Q: The target is a bacterial DUF2442 domain-containing protein, with this sequence: MFHEIYTVSDFEVVAPYTLRIRFNDDSVKRIDFWPMLRGELYGPLRDLDFFNQVRLDADAGTLVWPNEADFDPATLHDWDSVGEAMIAMANSWPEPHRHNDASTTQTDLHEQNAIY

The starting minibinder is: SKERVKEIREKVKELFEELKEDAKEELGDKVPKPLKAIMEVTEDAVLLEFSAGPSYIGIRIKNPLEYEDIDEILEEIRERFEKKLKLILKQFQ

The predicted pose of the binder on its target:
Amino acid sequence: MFHEIYTVSDFEVVAPYTLRIRFNDDSVKRIDFWPMLRGELYGPLRDLDFFNQVRLDADAGTLVWPNEADFDPATLHDWDSVGEAMIAMANSWPEPHRHNDASTTQTDLHEQNAIY
Amino acid sequence: SKERVKEIREKVKELFEELKEDAKEELGDKVPKPLKAIMEVTEDAVLLEFSAGPSYIGIRIKNPLEYEDIDEILEEIRERFEKKLKLILKQFQ
């Protein structure tokens, strides 16, 4: 019996925060990542320009963002069955800073820039 | 050679089992499904994968036969595992 190893073979941006992903078994999934984009690692991906810097790392066999964030290809492959549980877990993670929604406050400004 | 690949696989398997326990200890109660871990060793690559909910730790060492000392492979695996685990754990603070 061989190990089950899923890898991402291709992807396409099809809507904001939404990718169509092809795997090594020729299956295809369309995933909206927005609900996952919380916490220290995934929160920065809420910046759409940053999110759109996603690339396929052929060595890792998955999608990678510039801050080294990635997702388990097996989880992406099985998203129809496990995605709801992953989103529920993500709801327990802290939200990132808001950039442009809040009225300007000194606190928001300092947190965005980490001015010394 | 096939004998060298087998030697590498045996040493990597020992480390893999250790890292599985480390991942289970640090992440086991924090993710909604059991931790899955996979290793594969061939002439072309050493591959380790540890699933952690939506995250994972993926380690690939290319051309393991080009390493004269297997301990260099093991050190690289451990270093990359620890770095990625720390990154993932930030999500669970």
């Amino acid at each position: 019996m061989f190990h089950e190893i899923y890898t991402v073979s291709d992807f396409e941006v099809v809507a904001p925060y939404t990718l169509r992903i092809r795997f090594n078994d020729d299956s295809v999934k369309r995933i909206d990542f927005w609900p996952m984009l919380r916490g220290e690692l995934y929160g920065p991906l809420r910046d759409l320009d940053f999110f759109n810097q996603v690339r396929l790392d052929a060595d890792a066999g998955t999608l990678v963002w510039p801050n080294e964030a990635d997702f388990d290809p097996a989880t992406l492959h099985d998203w129809d069955s496990v995605g709801e549980a992953m989103i529920a877990m993500a709801n327990s993670w802290p939200e990132p800073h808001r950039h442009n929604d809040a009225s300007t406050t000194q606190t928001d400004l300092h947190e965005q820039n980490a001015i010394y | 050679s096939k004998e060298r690949v087998k030697e590498i696989r045996e040493k990597v398997k020992e480390l893999f089992e250790e890292l599985k326990e480390d991942a289970k200890e640090e992440l086991g109660d924090k993710v909604p499904k059991p931790l899955k871990a996979i290793m594969e060793v061939t002439e072309d690559a050493v591959l380790l994968e540890f699933s952690a909910g939506p995250s994972y730790i993926g380690i690939r060492i290319k051309n393991p036969l080009e390493y004269e000392d297997i301990d260099e492979i093991l050190e690289e695996i451990r270093e990359r595992f620890e770095k990625k685990l720390k990154l993932i754990l930030k999500q669970f603070q």

Every change in binding here reflects a computed assessment of a predicted structure, not a measurement.

The first design is Y56K/K84N/L87T. Binder Y56 hydrogen-bonds to the target's A60 backbone and lies against T62 and D70 through P73. Binder K84 pairs with target D70, and L87 touches target E68. How does the variant stack up against the start on predicted binding?

A: Behind it, so the start remains the current lead. K56 only grazes the tyrosine's site, N84 loses the salt bridge, and T87 meets target L41. Losing the ring or the charge pair could explain the drop.

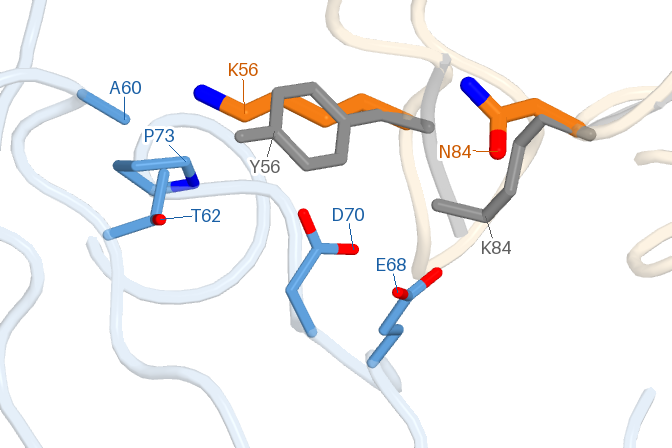
Y56K and K84N near target T62, D70 and P73, with the old binder overlaid on the new pose, old side chains gray, new ones orange and target residues blue. Each close-up shows one of several predicted models, with close polar atoms joined by dashes; some don't hold up in repeat predictions, and the text doesn't count them.

Q: In K6E/M39P/E49I, binder K6 and M39 have no lasting target contact, and E49 brushes target I5. Is it predicted to sacrifice binding strength?

A: No, predicted strength is about preserved, and the current lead stays. I49 settles against target I5, while binder S55 and F92 lose contacts with target Y42 and M89, respectively. These changes may offset one another.

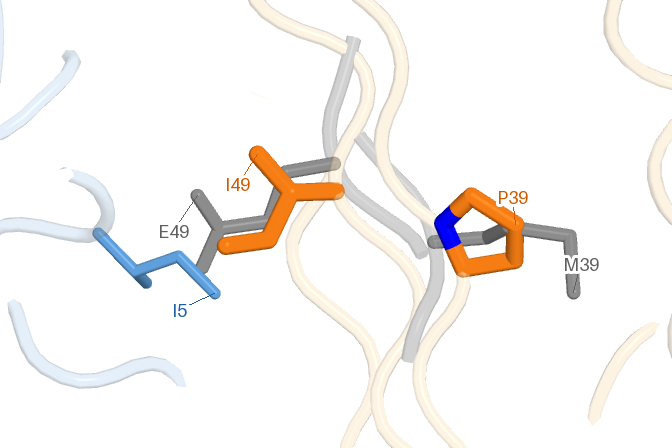
E49I and M39P, shown with target I5.

Q: Binder K62 forms a salt bridge with target D59, L87 touches target E68, and F92 rests on target M89 and W93. Is modelled binding worse or better with K62L/L87K/F92Q?

A: Far worse, so it is dropped. The binder cannot be placed reliably, leaving its new contacts unknown. Removing a charge pair and hydrophobic packing together may be too costly.

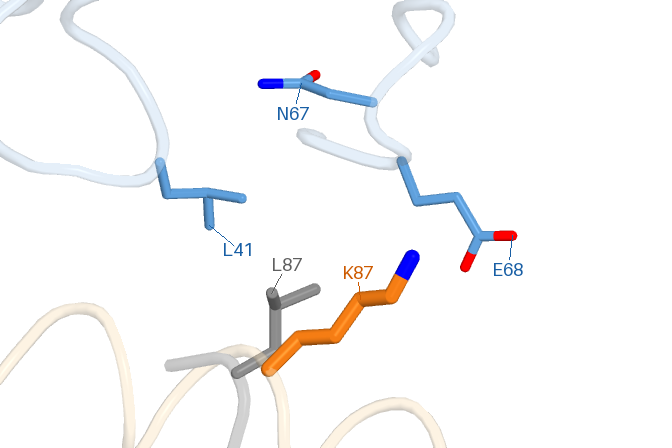
L87K beside target L41, N67 and E68.

Q: Binder G53 hydrogen-bonds through its backbone to target T75, S55 bonds to target Y42, and F92 covers target M89 and W93. Does G53H/S55W/F92L disrupt the predicted association?

A: Yes, it is predicted to weaken, and the current lead stands. H53 reaches target A74, T75 and M86, and W55 meets target Y42, M89 and W93. But L92 hardly reaches the target, and binder P54 and Y56 both lose target F71. The added bulk may displace neighbors that already fit.

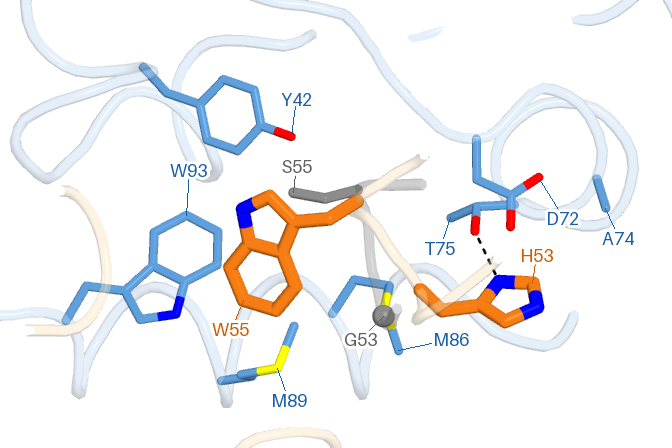
G53H and S55W among target Y42, T75, M86, M89 and W93.

Q: With K33R/I38L/Y56F, binder K33 starts out skimming target M86, I38 touching target I5, and Y56 bonding to the target's A60 backbone. How does it compare with the current lead on predicted binding?

A: Roughly level, and it is not adopted. R33 pairs with target D78, L38 still touches target I5, and F56 keeps the ring contacts without the hydrogen bond. This suggests that the ring at 56 matters more than its hydroxyl, though the other substitutions could be compensating.

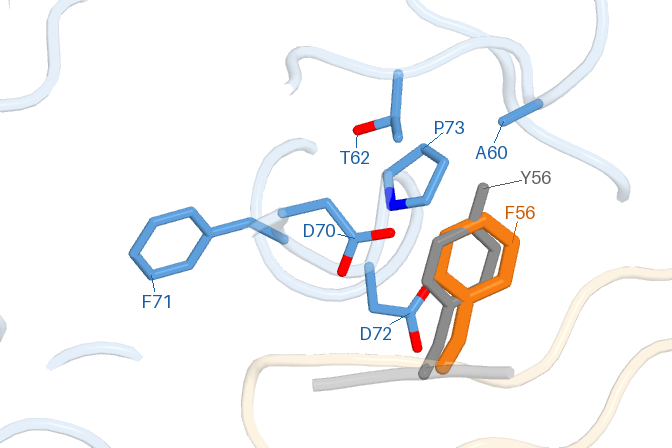
Y56F beside target A60, T62 and D70 through P73.

Q: K33F alone replaces that loop lysine near target M86. Does it cost any predicted strength?

A: No, computed strength holds about steady, and the current lead is unchanged. F33 lies against target A85 and M86, while binder R60 loses target D59. Extra packing on this target helix seems to bring little net benefit.

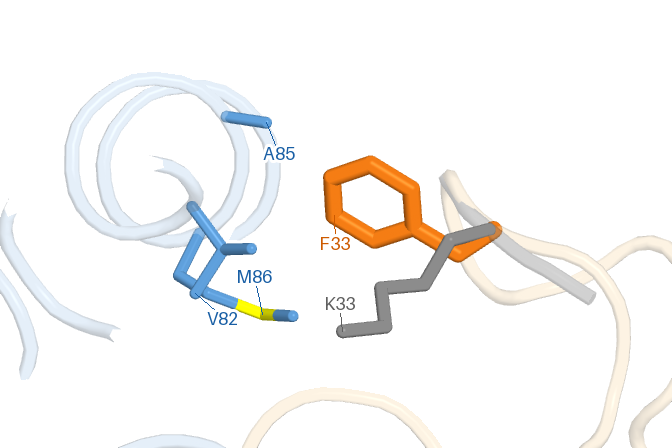
K33F with target V82, A85 and M86.

Q: Binder E49, on the second strand, makes only glancing contact with target I5. Is binding expected to be worse or better with E49R?

A: Better, and E49R is carried into the current lead. The arginine lies along target I5 and hydrogen-bonds to the backbones of Y6 and A60, while binder R60 gains a salt bridge with target D59. Arginine can donate hydrogen bonds to backbone carbonyls, which glutamate cannot, and its charge probably suits this acidic neighborhood.

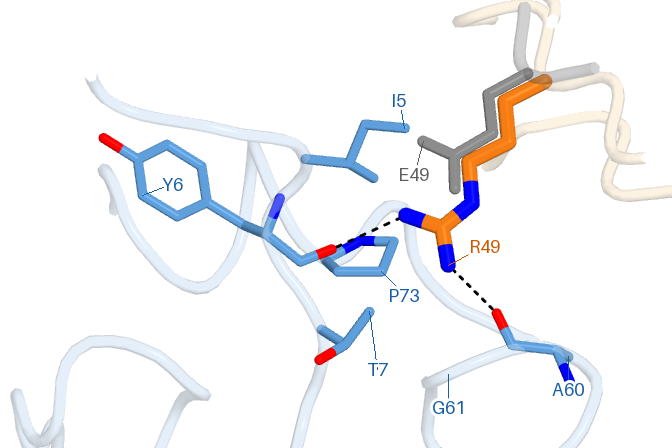
E49R near target I5, Y6, T7 and A60.

Q: R49M/K62R/K84E replaces that arginine and the binder lysines paired with target D59 and D70. Does it disrupt the modelled association?

A: Yes, severely, and it is discarded. No trustworthy arrangement emerges from which to read contacts. Methionine cannot make the arginine's hydrogen bonds, and E84 might repel target D70, but neither effect is isolated.

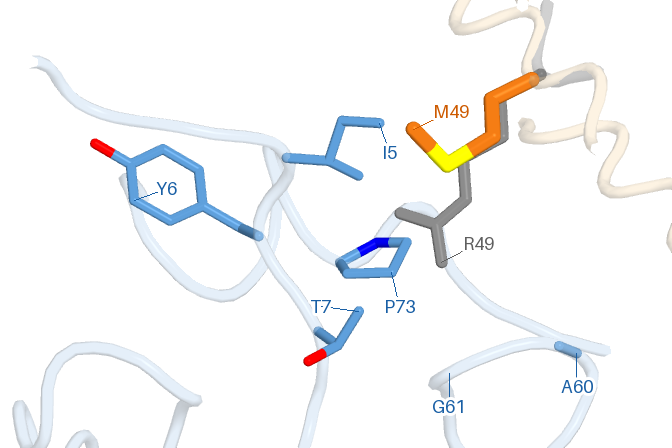
R49M overlaid on the earlier design's pose, near target I5, Y6 and A60.

Q: Binder I38 touches target I5, and F92 now just grazes target M89 and W93. Binder P54 nestles among target M36, F71, M86, M89 and W93, sharing a backbone hydrogen bond with D72. Where does I38M/P54F/F92L stand against the current lead on predicted binding?

A: Behind it, so none is kept. M38 retains target I5 and L92 stays marginal, but F54 holds only target M86 and M89 and loses the backbone bond. Phenylalanine may fit poorly in the proline's niche.

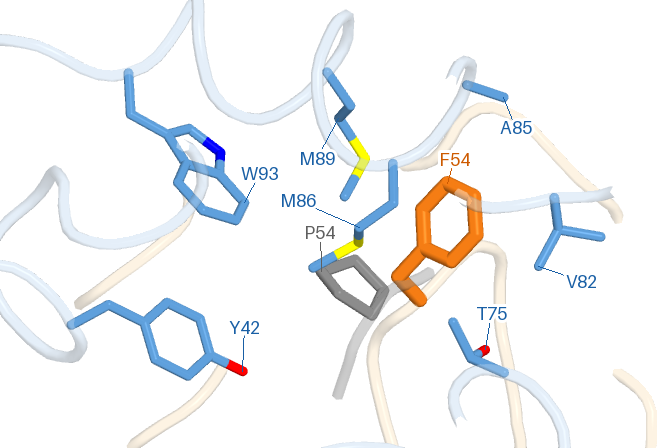
P54F among target Y42, M86, M89 and W93.

Q: P54A alone puts a smaller residue in that hydrophobic niche. Is binding strength sacrificed in the prediction?

A: Yes, predicted strength falls, so proline stays. A54 keeps the backbone bond to target D72 but rests only on F71. That bond appears insufficient by itself: proline probably both fills the niche and stiffens the binder's loop.

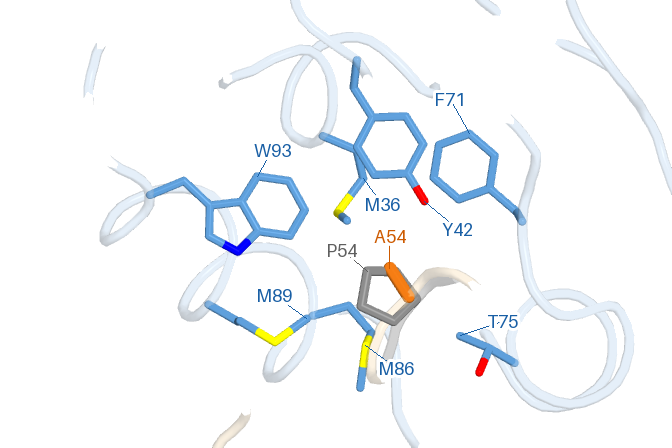
P54A with target M36, F71, M86, M89 and W93.

Q: Binder K36, on the first strand, has no consistent target partner. Is computed binding worse or better with K36R?

A: Neither; it is about unchanged, and lysine stays. R36 finds no partner either, which fits a conservative substitution outside the interface.

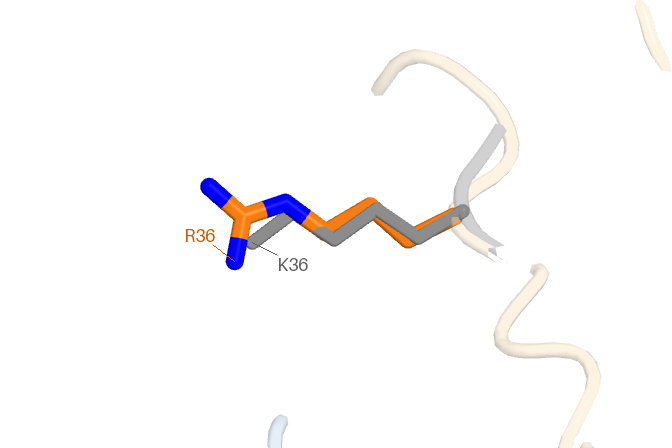
K36R, with no target residue near enough to draw.

Q: In K6E/E40Y/S55L, binder K6 has no regular contact, binder E40 brushes target I5, and S55 currently hydrogen-bonds to target D70. Is it expected to disrupt association?

A: No, predicted association is greatly promoted, and all three join the current lead. L55 sits against target Y42 and Y40 against target I5, while E6 stays unengaged. Binder R49 trades its bond to target A60 for one to T7, and binder K62 loses its salt bridge. Better hydrophobic packing is a plausible cause, with leucine perhaps fitting where tryptophan crowds, but no single substitution can take the credit.

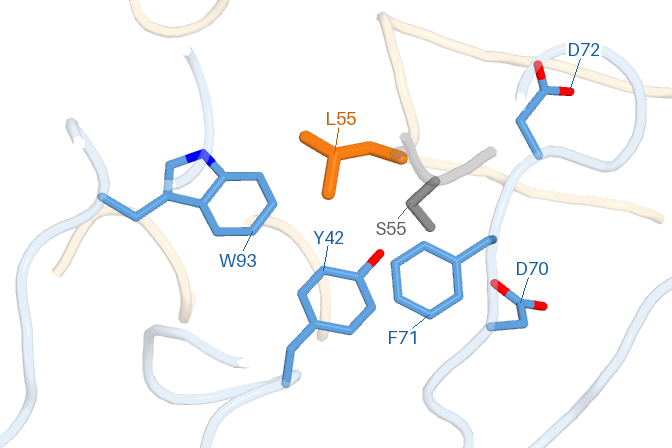
S55L near target Y42, D70, F71 and W93.

Q: Binder Y40 now rests on target I5, R49 bonds to target Y6 and T7, and F50 has no stable contact. How does Y40I/R49I/F50Y measure up to the current lead on modelled binding?

A: Far behind it, and it is set aside. Both isoleucines only skim target I5, and Y50 makes no lasting contact. A looser hold on this target loop may contribute, or Y50 may disturb the binder's own fold.

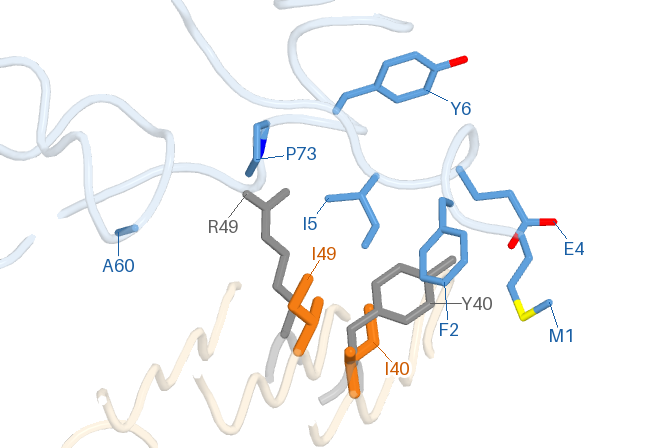
R49I and Y40I beside target F2, I5 and Y6.

Q: Binder K33 now lies on target M86 and M89, R49 bonds to target Y6 and T7, and R60 pairs with target D59. Does K33R/R49Q/R60E give up predicted strength?

A: Yes, computed strength drops, so the current lead holds. R33 touches target V82 and M86, Q49 makes only faint contacts, and E60 puts a negative charge beside target D59. Repulsion is a likely contributor, even though binder K62 regains its bridge to that aspartate.

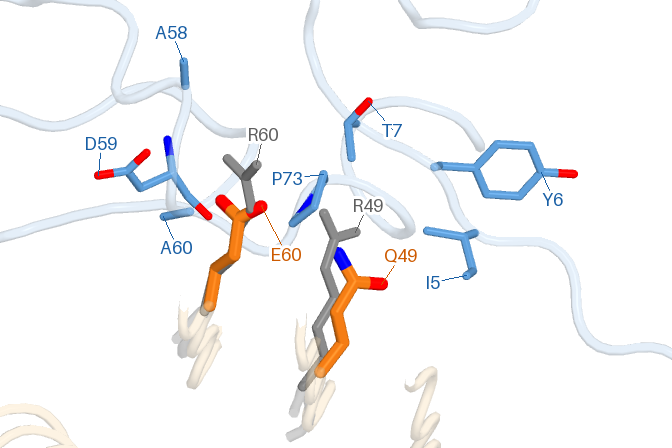
R49Q and R60E near target Y6, T7, D59 and A60.

Q: Binder P32 touches target M89, and I88 grazes target L41. Binder Q91 hydrogen-bonds to the target backbone at R38, E40 and L41 and lies against Y42 and W93. Does P32N/I88A/Q91I disrupt the computed association?

A: Yes, predicted binding falls sharply, and the design is dropped. The binder shifts, N32 and A88 make no steady contact, and I91 scarcely reaches target E40 and L41. Isoleucine's side chain cannot hydrogen-bond to that loop, which probably contributes, though the other two substitutions may share the blame.

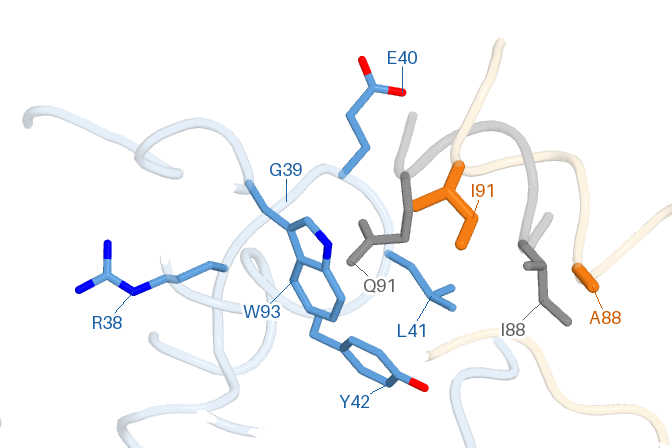
Q91I and I88A with target R38 through Y42 and W93.

Q: Y40Q/R49P/K90T replaces the binder tyrosine on target I5, the arginine bonded to target Y6 and T7, and the lysine against target E40. How does it stack up against the current lead in the predictions?

A: Roughly level, so it is not adopted. Q40 and P49 both lie against target I5, while T90 only brushes target E40 and L41. Neither Y40 nor R49 appears indispensable here, perhaps because I5 stays covered. The contacts do not explain why glutamine and proline manage this when the isoleucines do not.

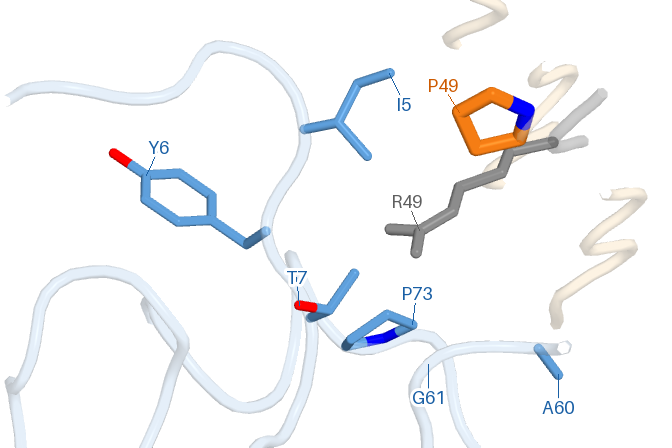
R49P beside target I5, Y6, T7 and A60.

Q: Which design comes out best overall?

A: The one carrying K6E/E40Y/E49R/S55L, predicted to bind far better than the start, with a confidently modelled interface. Its sequence is: SKERVEEIREKVKELFEELKEDAKEELGDKVPKPLKAIMYVTEDAVLLRFSAGPLYIGIRIKNPLEYEDIDEILEEIRERFEKKLKLILKQFQ

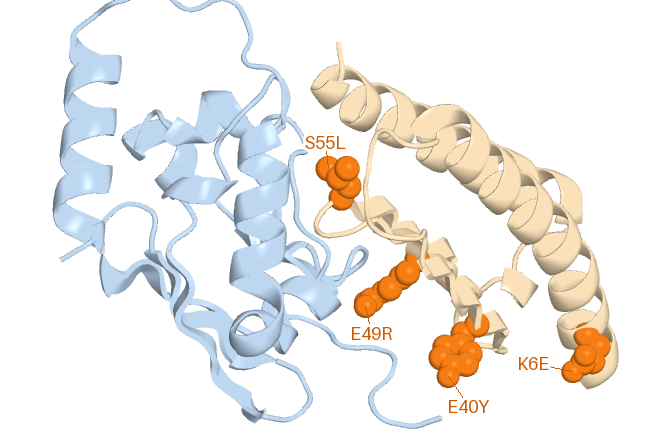
The whole final complex, with the target pale blue, the binder pale orange and side chains that differ from the start as orange spheres.

Q: What does this target want from a binder?

A: The predictions favor a snug hydrophobic center. That means proline at binder 54 among target M36, M86, M89 and W93, a mid-sized side chain such as leucine at 55 against target Y42, and an aromatic ring at 56 against target T62 and F71 through P73. Of these, only the proline is supported by a single substitution.

Around that center, they favor keeping target I5 covered from binder positions such as 38 and 40, and glutamine at 91 to bond with the target's R38 to L41 backbone. Arginine at binder 49 improves on glutamate, though it is not the only workable choice. Positive side chains at binder 60 and 84 suit target D59 and D70.

They disfavor shrinking or enlarging binder P54. Judging from combined substitutions, they also disfavor bulky rings at both 53 and 55, lysine in place of the ring at 56, a nonpolar residue at 91, and acidic side chains facing those target aspartates.